# Editing a nanobody against a Prolixibacter transposase IS200-like domain-containing protein

Target, the transposase IS200-like domain-containing protein: MGQSLAKLYIHLTFGTKNRAPSIIPALKPKLEVFIDGILEKLESPSIHTHVDPDHMHILFSLSKDQALATVVKAIKEQSTQWMKEQGIDAFAWQTGYAAFTVSSSNVDYLKKYILNQQEHHQKISFREEVEEFIKQYQILEYDGEYFWN

Starting nanobody, numbered sequentially along the chain: QVQLQESGGGLEQAGDSLRLSCAASGLTVSDNSMGWFRQAPGKEREFVAYITGYRGSTYYTNSVKGRFTISRDNAKNTVYLQMNSLKPEDTAVYYCARALLFFGRVVATGDDYWGQGTQVTVSS

Computed backbone of the complex, before any changes:
Amino acid sequence: MGQSLAKLYIHLTFGTKNRAPSIIPALKPKLEVFIDGILEKLESPSIHTHVDPDHMHILFSLSKDQALATVVKAIKEQSTQWMKEQGIDAFAWQTGYAAFTVSSSNVDYLKKYILNQQEHHQKISFREEVEEFIKQYQILEYDGEYFWN
Amino acid sequence: QVQLQESGGGLEQAGDSLRLSCAASGLTVSDNSMGWFRQAPGKEREFVAYITGYRGSTYYTNSVKGRFTISRDNAKNTVYLQMNSLKPEDTAVYYCARALLFFGRVVATGDDYWGQGTQVTVSS
């Protein structure tokens, strides 16, 4: 039989419902490990998972045998249950998500940057970062009143 | 194909002003976060300033805040760096590039859209 070759790098991001800062600092590293475990089981290993109090970013290698929506659903459902088990009873993610492809050269560069912690720039807000990607990727259906609820 | 052409560098005295230009083709500056970077002899390229594409928000490395201003002219598809109160420490080759936004941060570009740069030399 033949060989099928694919490498699909995805930058996935979404926030908590109404941007509630419900992911307290003590839970951040545990949630990151938990999410990495979900992605490992879906053959879609994380390159980097970063959780903030009101949102998350994941750079991962999407399996050619997985639909993006299936991976996102698994992350949201399982991490919501996990957060509730940690005592955050009202935890919820926003309904939507944003996902963008990343070239292999940019992945290599980001791995170097992240691993060596050479970044000294001011942080951009979560909403502004998402909107910059939406513009850059020309996602014309974006509705800021709808997406952030 | 993306092309970025830096210009406007030169020899200046400390305290002088200079404006750099970056003319873009193959990308739209208002659709992208654009940045100025600089590299002094024997040092790594470092971030100077960036401007976001959609909202036009501006950000600066600490050593240039209050002295440098990044701006753009969307009709000319051009990004500018106004450099006031120049110091000898500002001596470097200045490069324009698309800034890579990632994980809430502006990083140095991962794409190979670097031009030849424009030399700025500031004498004391």
């Amino acid at each position: 039989m033949g060989q099928s070759l694919a490498k699909l790098y995805i930058h996935l991001t979404f926030g908590t419902k109404n941007r509630a800062p419900s992911i307290i600092p003590a839970l951040k590293p545990k949630l990151e490990v938990f999410i990495d475990g979900i992605l490992e089981k879906l053959e879609s290993p994380s390159i980097h998972t970063h959780v903030d109090p009101d949102h998350m970013h994941i750079l991962f290698s999407l399996s050619k045998d997985q639909a993006l929506a299936t991976v996102v659903k698994a992350i949201k459902e399982q991490s919501t249950q996990w957060m509730k088990e940690q005592g955050i009873d009202a935890f919820a993610w926003q309904t939507g998500y944003a996902a963008f492809t990343v070239s292999s050269s940019n992945v290599d560069y980001l791995k170097k940057y992240i691993l060596n912690q050479q970044e000294h720039h001011q942080k951009i807000s979560f909403r502004e970062e998402v909107e910059e990607f939406i513009k850059q990727y020309q996602i014309l259906e974006y509705d800021g009143e709808y997406f952030w609820n | 194909q993306v092309q970025l052409q830096e210009s406007g560098g030169g020899l200046e005295q400390a305290g002088d002003s200079l404006r750099l230009s970056c003319a873009a083709s193959g990308l739209t500056v208002s659709d992208n976060s654009m940045g100025w970077f600089r590299q002094a002899p024997g040092k790594e390229r470092e971030f100077v300033a960036y401007i976001t594409g959609y909202r036009g928000s501006t950000y600066y490395t600490n050593s240039v805040k209050g002295r440098f201003t990044i701006s753009r002219d969307n009709a000319k598809n051009t990004v500018y760096l106004q450099m006031n109160s120049l110091k000898p420490e500002d001596t470097a080759v200045y490069y324009c590039a698309r800034a890579l936004l990632f994980f809430g941060r502006v990083v140095a570009t991962g794409d190979d859209y670097w031009g030849q740069g424009t030399q700025v030399t500031v004498s004391s």

All structures and binding outcomes were predicted from modeled complexes, not measured.

## Step 1: Y54H/R105K

Y54H/R105K was predicted to be strongly destabilizing for binding, so the starting design remained the current lead. Binder Tyr54 had rested against target Glu131 and Lys135, and binder Arg105 against target Glu119. The variant could not be placed reliably, and neither edit could be singled out.

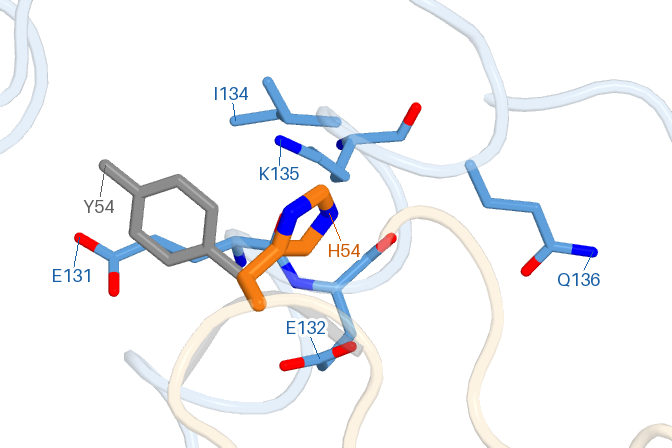
Y54H overlaid on the starting pose, with the old side chain gray, the new one orange and target residues, including Glu131 and Lys135, blue. These views use one predicted model apiece and draw its polar contacts as dashes; the description keeps to bonds found in a majority of the models.

## Step 2: D111Y

D111Y was evaluated for binding, and the prediction was highly unfavorable. Binder Asp111 had only grazed target Ser105 and Asn106, and the tyrosine variant had no dependable pose. Such marginal contacts did not explain the loss.

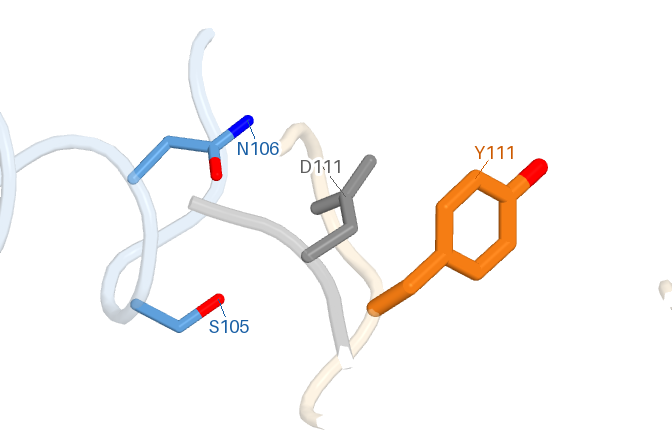
D111Y overlaid on the earlier pose near target Ser105 and Asn106.

## Step 3: F102H/A108F

In the models, F102H/A108F bound less favorably than the current lead, with an uncertain pose. Binder Phe102 had nestled against target His11, Val102 and Leu110, while the binder's Ala108 backbone hydrogen-bonded to target Tyr109. Polar histidine may have suited that largely hydrophobic patch poorly, though added bulk at 108 could also have mattered.

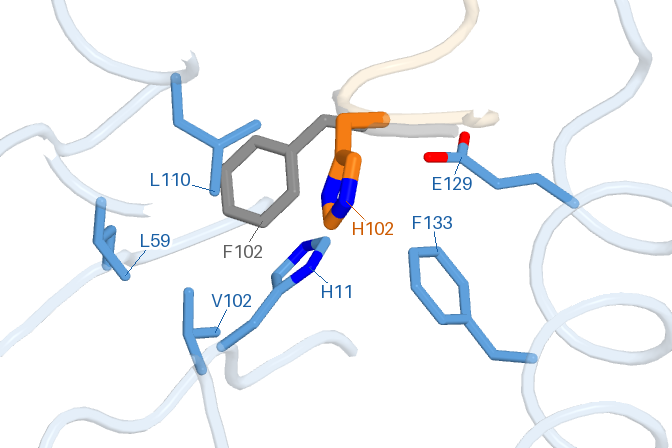
F102H beside target His11, Val102 and Leu110.

## Step 4: L101G/F103Y

With L101G/F103Y, the predicted complex weakened sharply and had no reliable pose. Binder Leu101 had contacted target Ile124, Glu132 and Phe133, and binder Phe103 had lain among target His48, His50, His57, Ile58 and Leu59. Removing the leucine side chain or pushing a hydroxyl into the neighboring site could each have been costly.

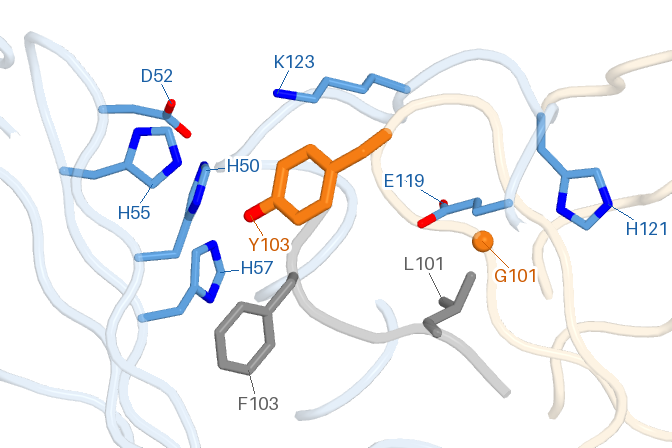
L101G/F103Y overlaid on the earlier pose near target His50 and His57.

## Step 5: Y54V

Relative to the current lead, Y54V was predicted to bind better and was carried forward. In CDR2, Val54 kept the contacts with target Glu131 and Lys135 and the backbone hydrogen bond to target Glu132, and added packing against Glu132. A compact side chain may have fitted this helix better. Contacts shifted elsewhere too: binder Phe103 reached target His11 but lost its backbone bond to target Glu129.

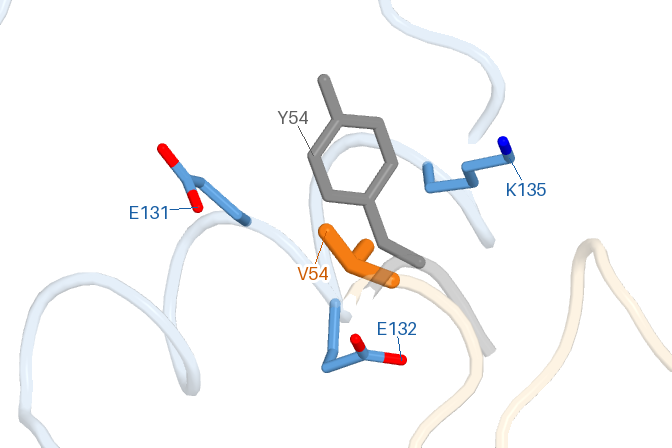
Y54V beside target Glu131, Glu132 and Lys135.

## Step 6: G53L

The computed verdict on G53L was stabilizing, and it joined the current lead. Binder Leu53 preserved the backbone bond to target Glu132 and added packing against target Lys135, although binder Asp31 lost its salt bridge to that lysine. Nonpolar contact with the lysine's hydrocarbon stem plausibly outweighed this loss. Binder Tyr50 and Tyr59 also gained hydrogen bonds to target Glu132 and Glu128, respectively.

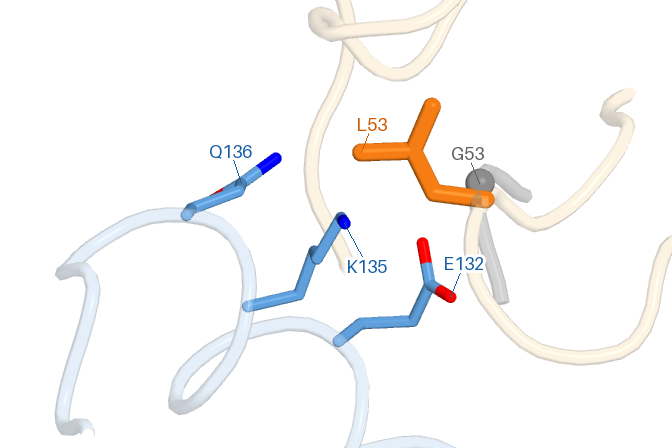
G53L beside target Glu132, Lys135 and Gln136.

## Step 7: S33G/Y59A

The prediction for S33G/Y59A was highly unfavorable. Binder Ser33 had hydrogen-bonded to target Glu132 and Gln136, while binder Tyr59 had touched target Ile124 and bonded to target Glu128. No trustworthy pose emerged, perhaps because the pair removed two hydroxyls serving this acidic helix.

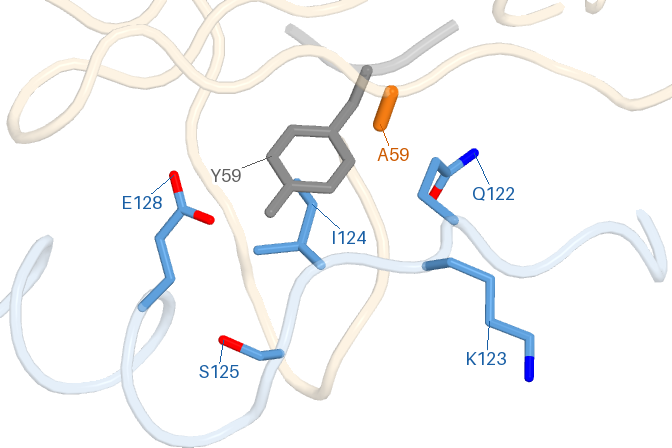
Y59A beside target Gln122, Ile124 and Glu128.

## Step 8: T58K/L101I

The modeled T58K/L101I variant bound more favorably than the current lead and replaced it. Binder position 58 made no lasting target contact before or after, and Ile101, like leucine, touched target Ile124, Glu129 and Glu132. Binder Gly104 gained a backbone bond with target Ile124, while binder Val107 lost contact with target Tyr109. CDR3 may have settled differently, but neither edit was tested alone.

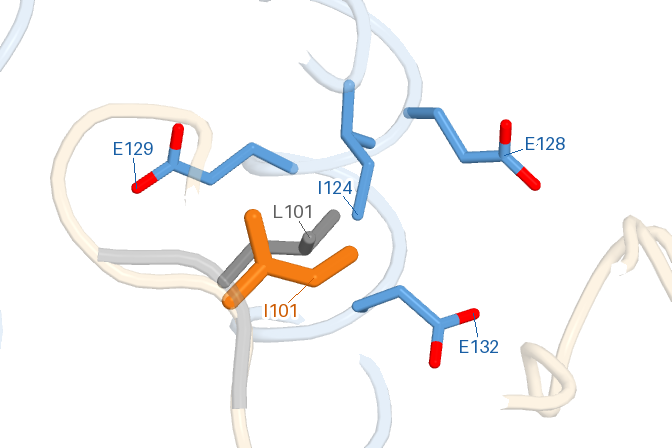
L101I beside target Ile124, Glu129 and Glu132.

## Step 9: T52N

Owing to T52N, the complex was predicted to weaken greatly. Binder Thr52 had hydrogen-bonded to target Glu128 and packed against both Glu128 and Glu132. The variant's placement was unresolved. Asparagine can also donate hydrogen bonds, so threonine's shape and hydroxyl position probably mattered.

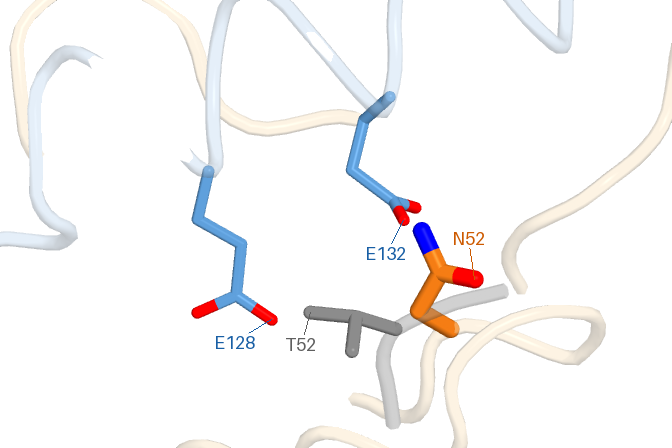
T52N overlaid on the earlier pose near target Glu128 and Glu132.

## Step 10: L53G

Compared with the current lead, the L53G reversion was expected to bind far worse. Glycine kept the backbone bond to target Glu132 but gave up the packing against target Lys135. Binder Asp31 recovered its salt bridge without rescuing the design, and binder Ser33, Tyr50 and Thr61 each lost a hydrogen bond, suggesting that leucine also supported the wider interface.

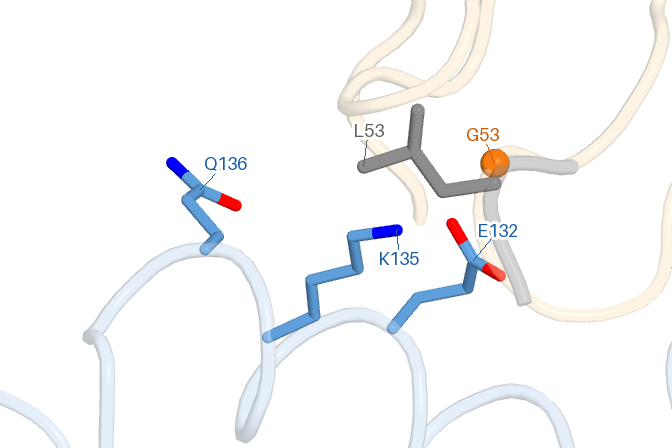
L53G beside target Glu132, Lys135 and Gln136.

## Step 11: A108V

A108V was computed to be roughly neutral for binding and was not retained. Binder Ala108 had only brushed target Tyr109, whereas Val108 formed a backbone hydrogen bond to it. That bond did not require valine, since alanine had made it in the starting design.

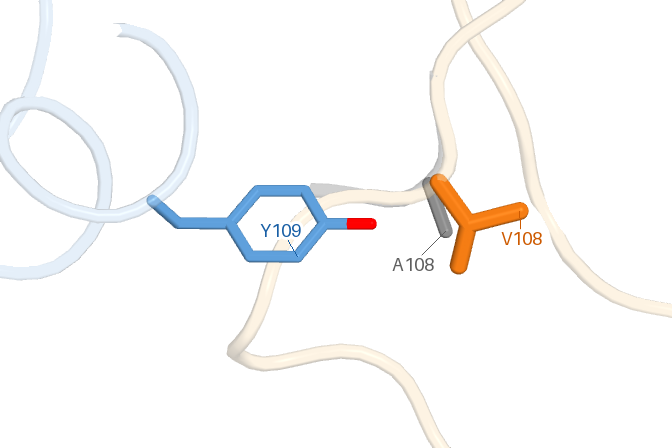
A108V beside target Tyr109.

## Step 12: D31T/G104T

Evaluation of D31T/G104T gave an unfavorable prediction. Binder position 31 lost its faint contact with target Lys135. Binder Thr104 kept the backbone bond to target Glu129 but lost the one with target Ile124. Glycine's flexibility may have allowed both, although its contribution was not isolated.

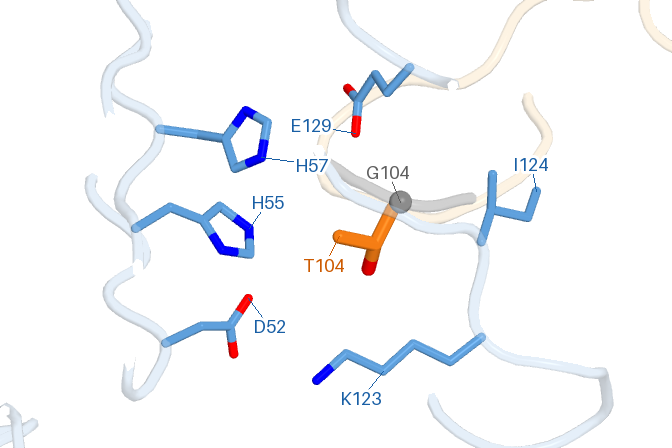
G104T beside target Ile124 and Glu129.

## Step 13: D31E/T52I

In the modeled complex, D31E/T52I bound less favorably than the current lead. Binder Glu31 found no steady partner. Binder Ile52 still lay against target Glu128 and Glu132 but could not hydrogen-bond to Glu128. Together with T52N, this suggested a preference for a small hydroxyl-bearing side chain at 52.

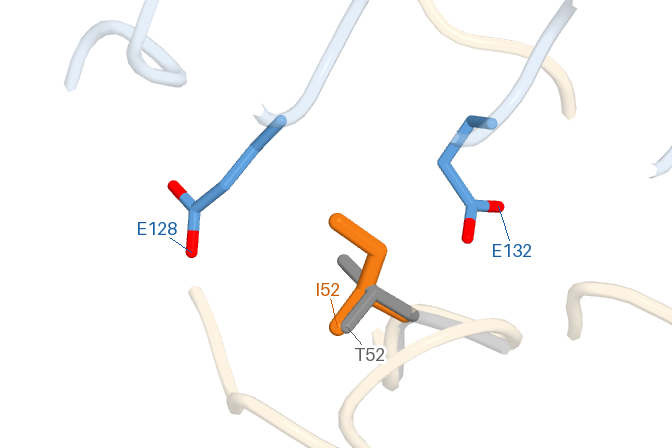
T52I beside target Glu128 and Glu132.

## Step 14: Y59E

Y59E greatly weakened the predicted complex and left its geometry uncertain. Binder Tyr59 had leaned on target Ile124 and hydrogen-bonded to target Glu128. Glutamate removed the ring and probably brought a repelling negative charge close to Glu128.

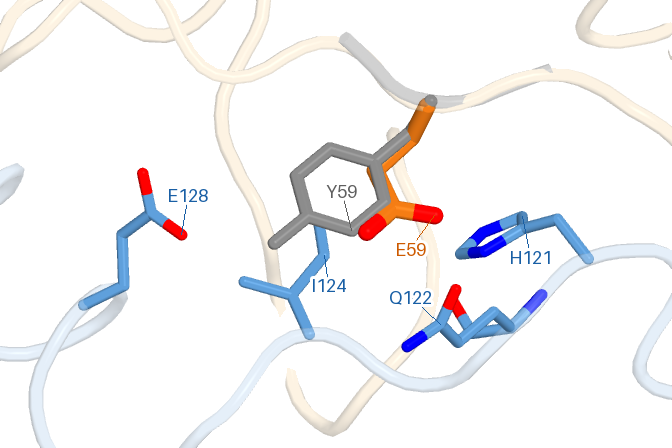
Y59E overlaid on the earlier pose near target Ile124 and Glu128.

## Step 15: F102A/G110S

Relative to the current lead, F102A/G110S was predicted to bind worse. Binder Phe102 had reached target His11, Leu59, Leu110, Ile114 and Phe133, of which alanine retained only Leu110. Binder Ser110 traded a backbone bond to target Asn106 for packing against target Tyr109. Lost hydrophobic contact seemed the likelier cause, but the edits were not separated.

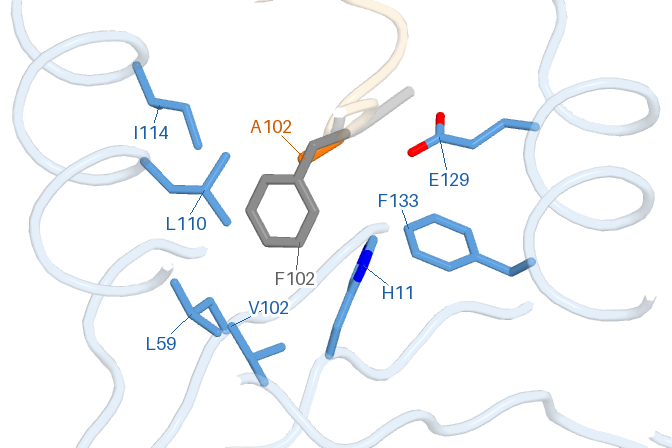
F102A beside target His11, Leu59, Leu110, Ile114 and Phe133.

## Step 16: S57N

The computed verdict on S57N was about neutral, and serine stayed. Binder Asn57 preserved the hydrogen bond to target Glu128 and added packing against it, suggesting that either small polar side chain could serve.

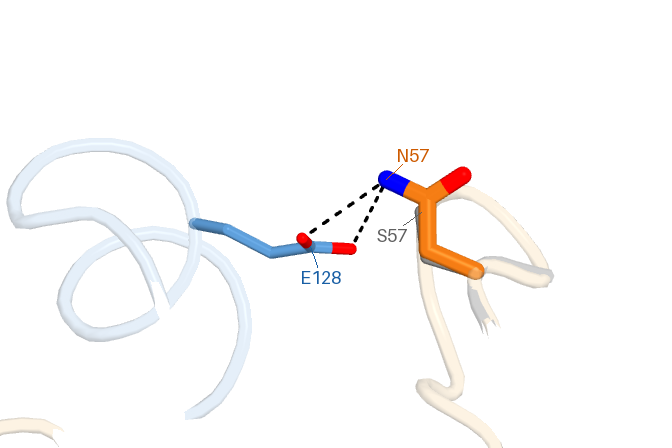
S57N beside target Glu128.

## Step 17: V54I/S57Q

The predicted effect of V54I/S57Q on binding was unfavorable. Binder Ile54 still touched target Glu131 and Lys135 but lost the backbone bond to target Glu132. Binder Gln57 rested against target Glu128 without serine's hydrogen bond. Either larger side chain may have disturbed the fit of CDR2.

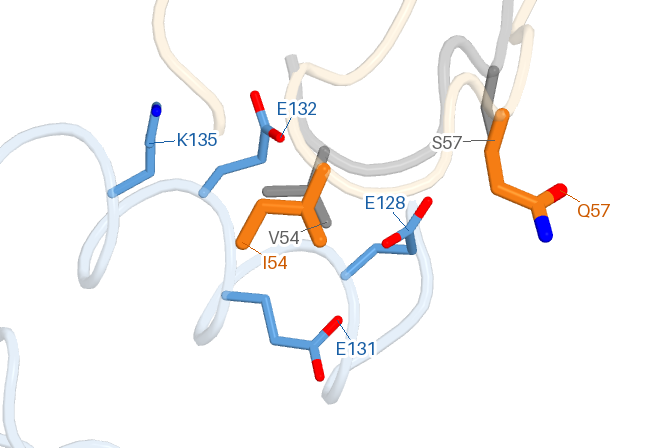
V54I/S57Q beside target Glu128, Glu131, Glu132 and Lys135.

## Step 18: Y50V/G110P

In the models, Y50V/G110P bound more favorably than the current lead and was adopted. Binder Val50 gave up tyrosine's contacts with target Ile124 and Glu132. Binder Pro110 exchanged a backbone bond to target Asn106 for packing against both Asn106 and Tyr109. Elsewhere, binder Val54, Tyr59 and Arg105 gained packing against target Glu132, Glu128 and Gln117, respectively. Proline may have stiffened CDR3, but the gain could be assigned only to the pair.

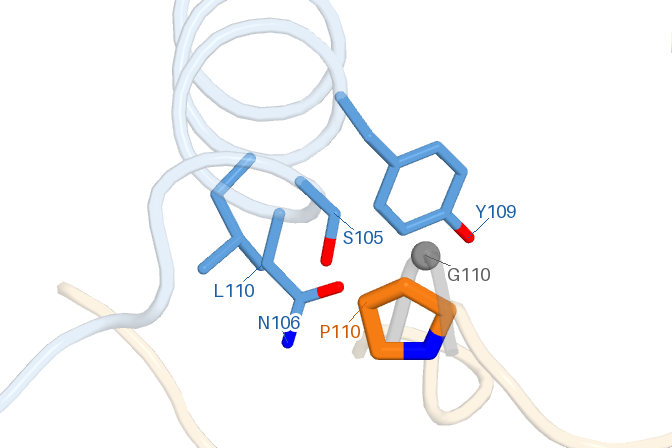
G110P beside target Asn106 and Tyr109.

## The resulting design: Y50V/G53L/Y54V/T58K/L101I/G110P

The best design overall was predicted to bind far better than the starting nanobody, and its interface was modeled with confidence.

Final sequence: QVQLQESGGGLEQAGDSLRLSCAASGLTVSDNSMGWFRQAPGKEREFVAVITLVRGSKYYTNSVKGRFTISRDNAKNTVYLQMNSLKPEDTAVYYCARALIFFGRVVATPDDYWGQGTQVTVSS

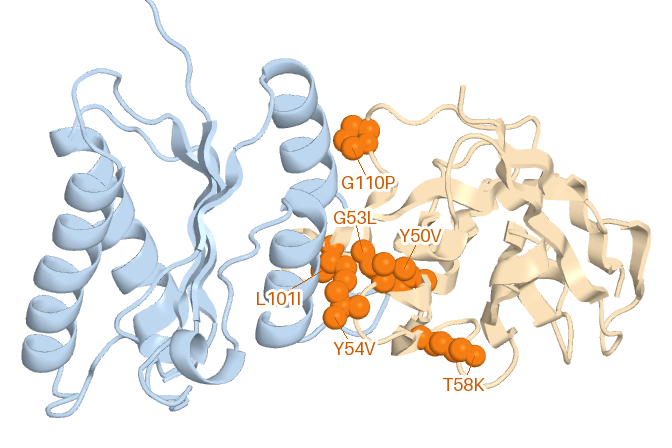
The whole final complex, with the target pale blue, the binder pale orange and side chains that differ from the start as orange spheres.

Along the target helix bearing Glu128, Glu132 and Lys135, the predictions favored uncharged hydrogen-bond donors on the binder: Ser33, Thr52, Tyr59 and serine or asparagine at 57. Beside these, they favored aliphatic packing from binder Leu53 and Val54, both supported by single edits.

In CDR3, they favored keeping aromatic Phe102 and Phe103 against the target's hydrophobic and histidine-rich surface, with an aliphatic residue at 101, glycine at 104 and proline at 110. These preferences, like that for Ser33, rested on paired edits and were less certain.

The predictions argued against glycine at binder position 53, asparagine at 52, an acidic residue at 59 and tyrosine at 111. More tentatively, they disfavored stripping the side chains at 101 or 102, or enlarging Val54 and Ser57 together at the expense of their hydrogen bonds.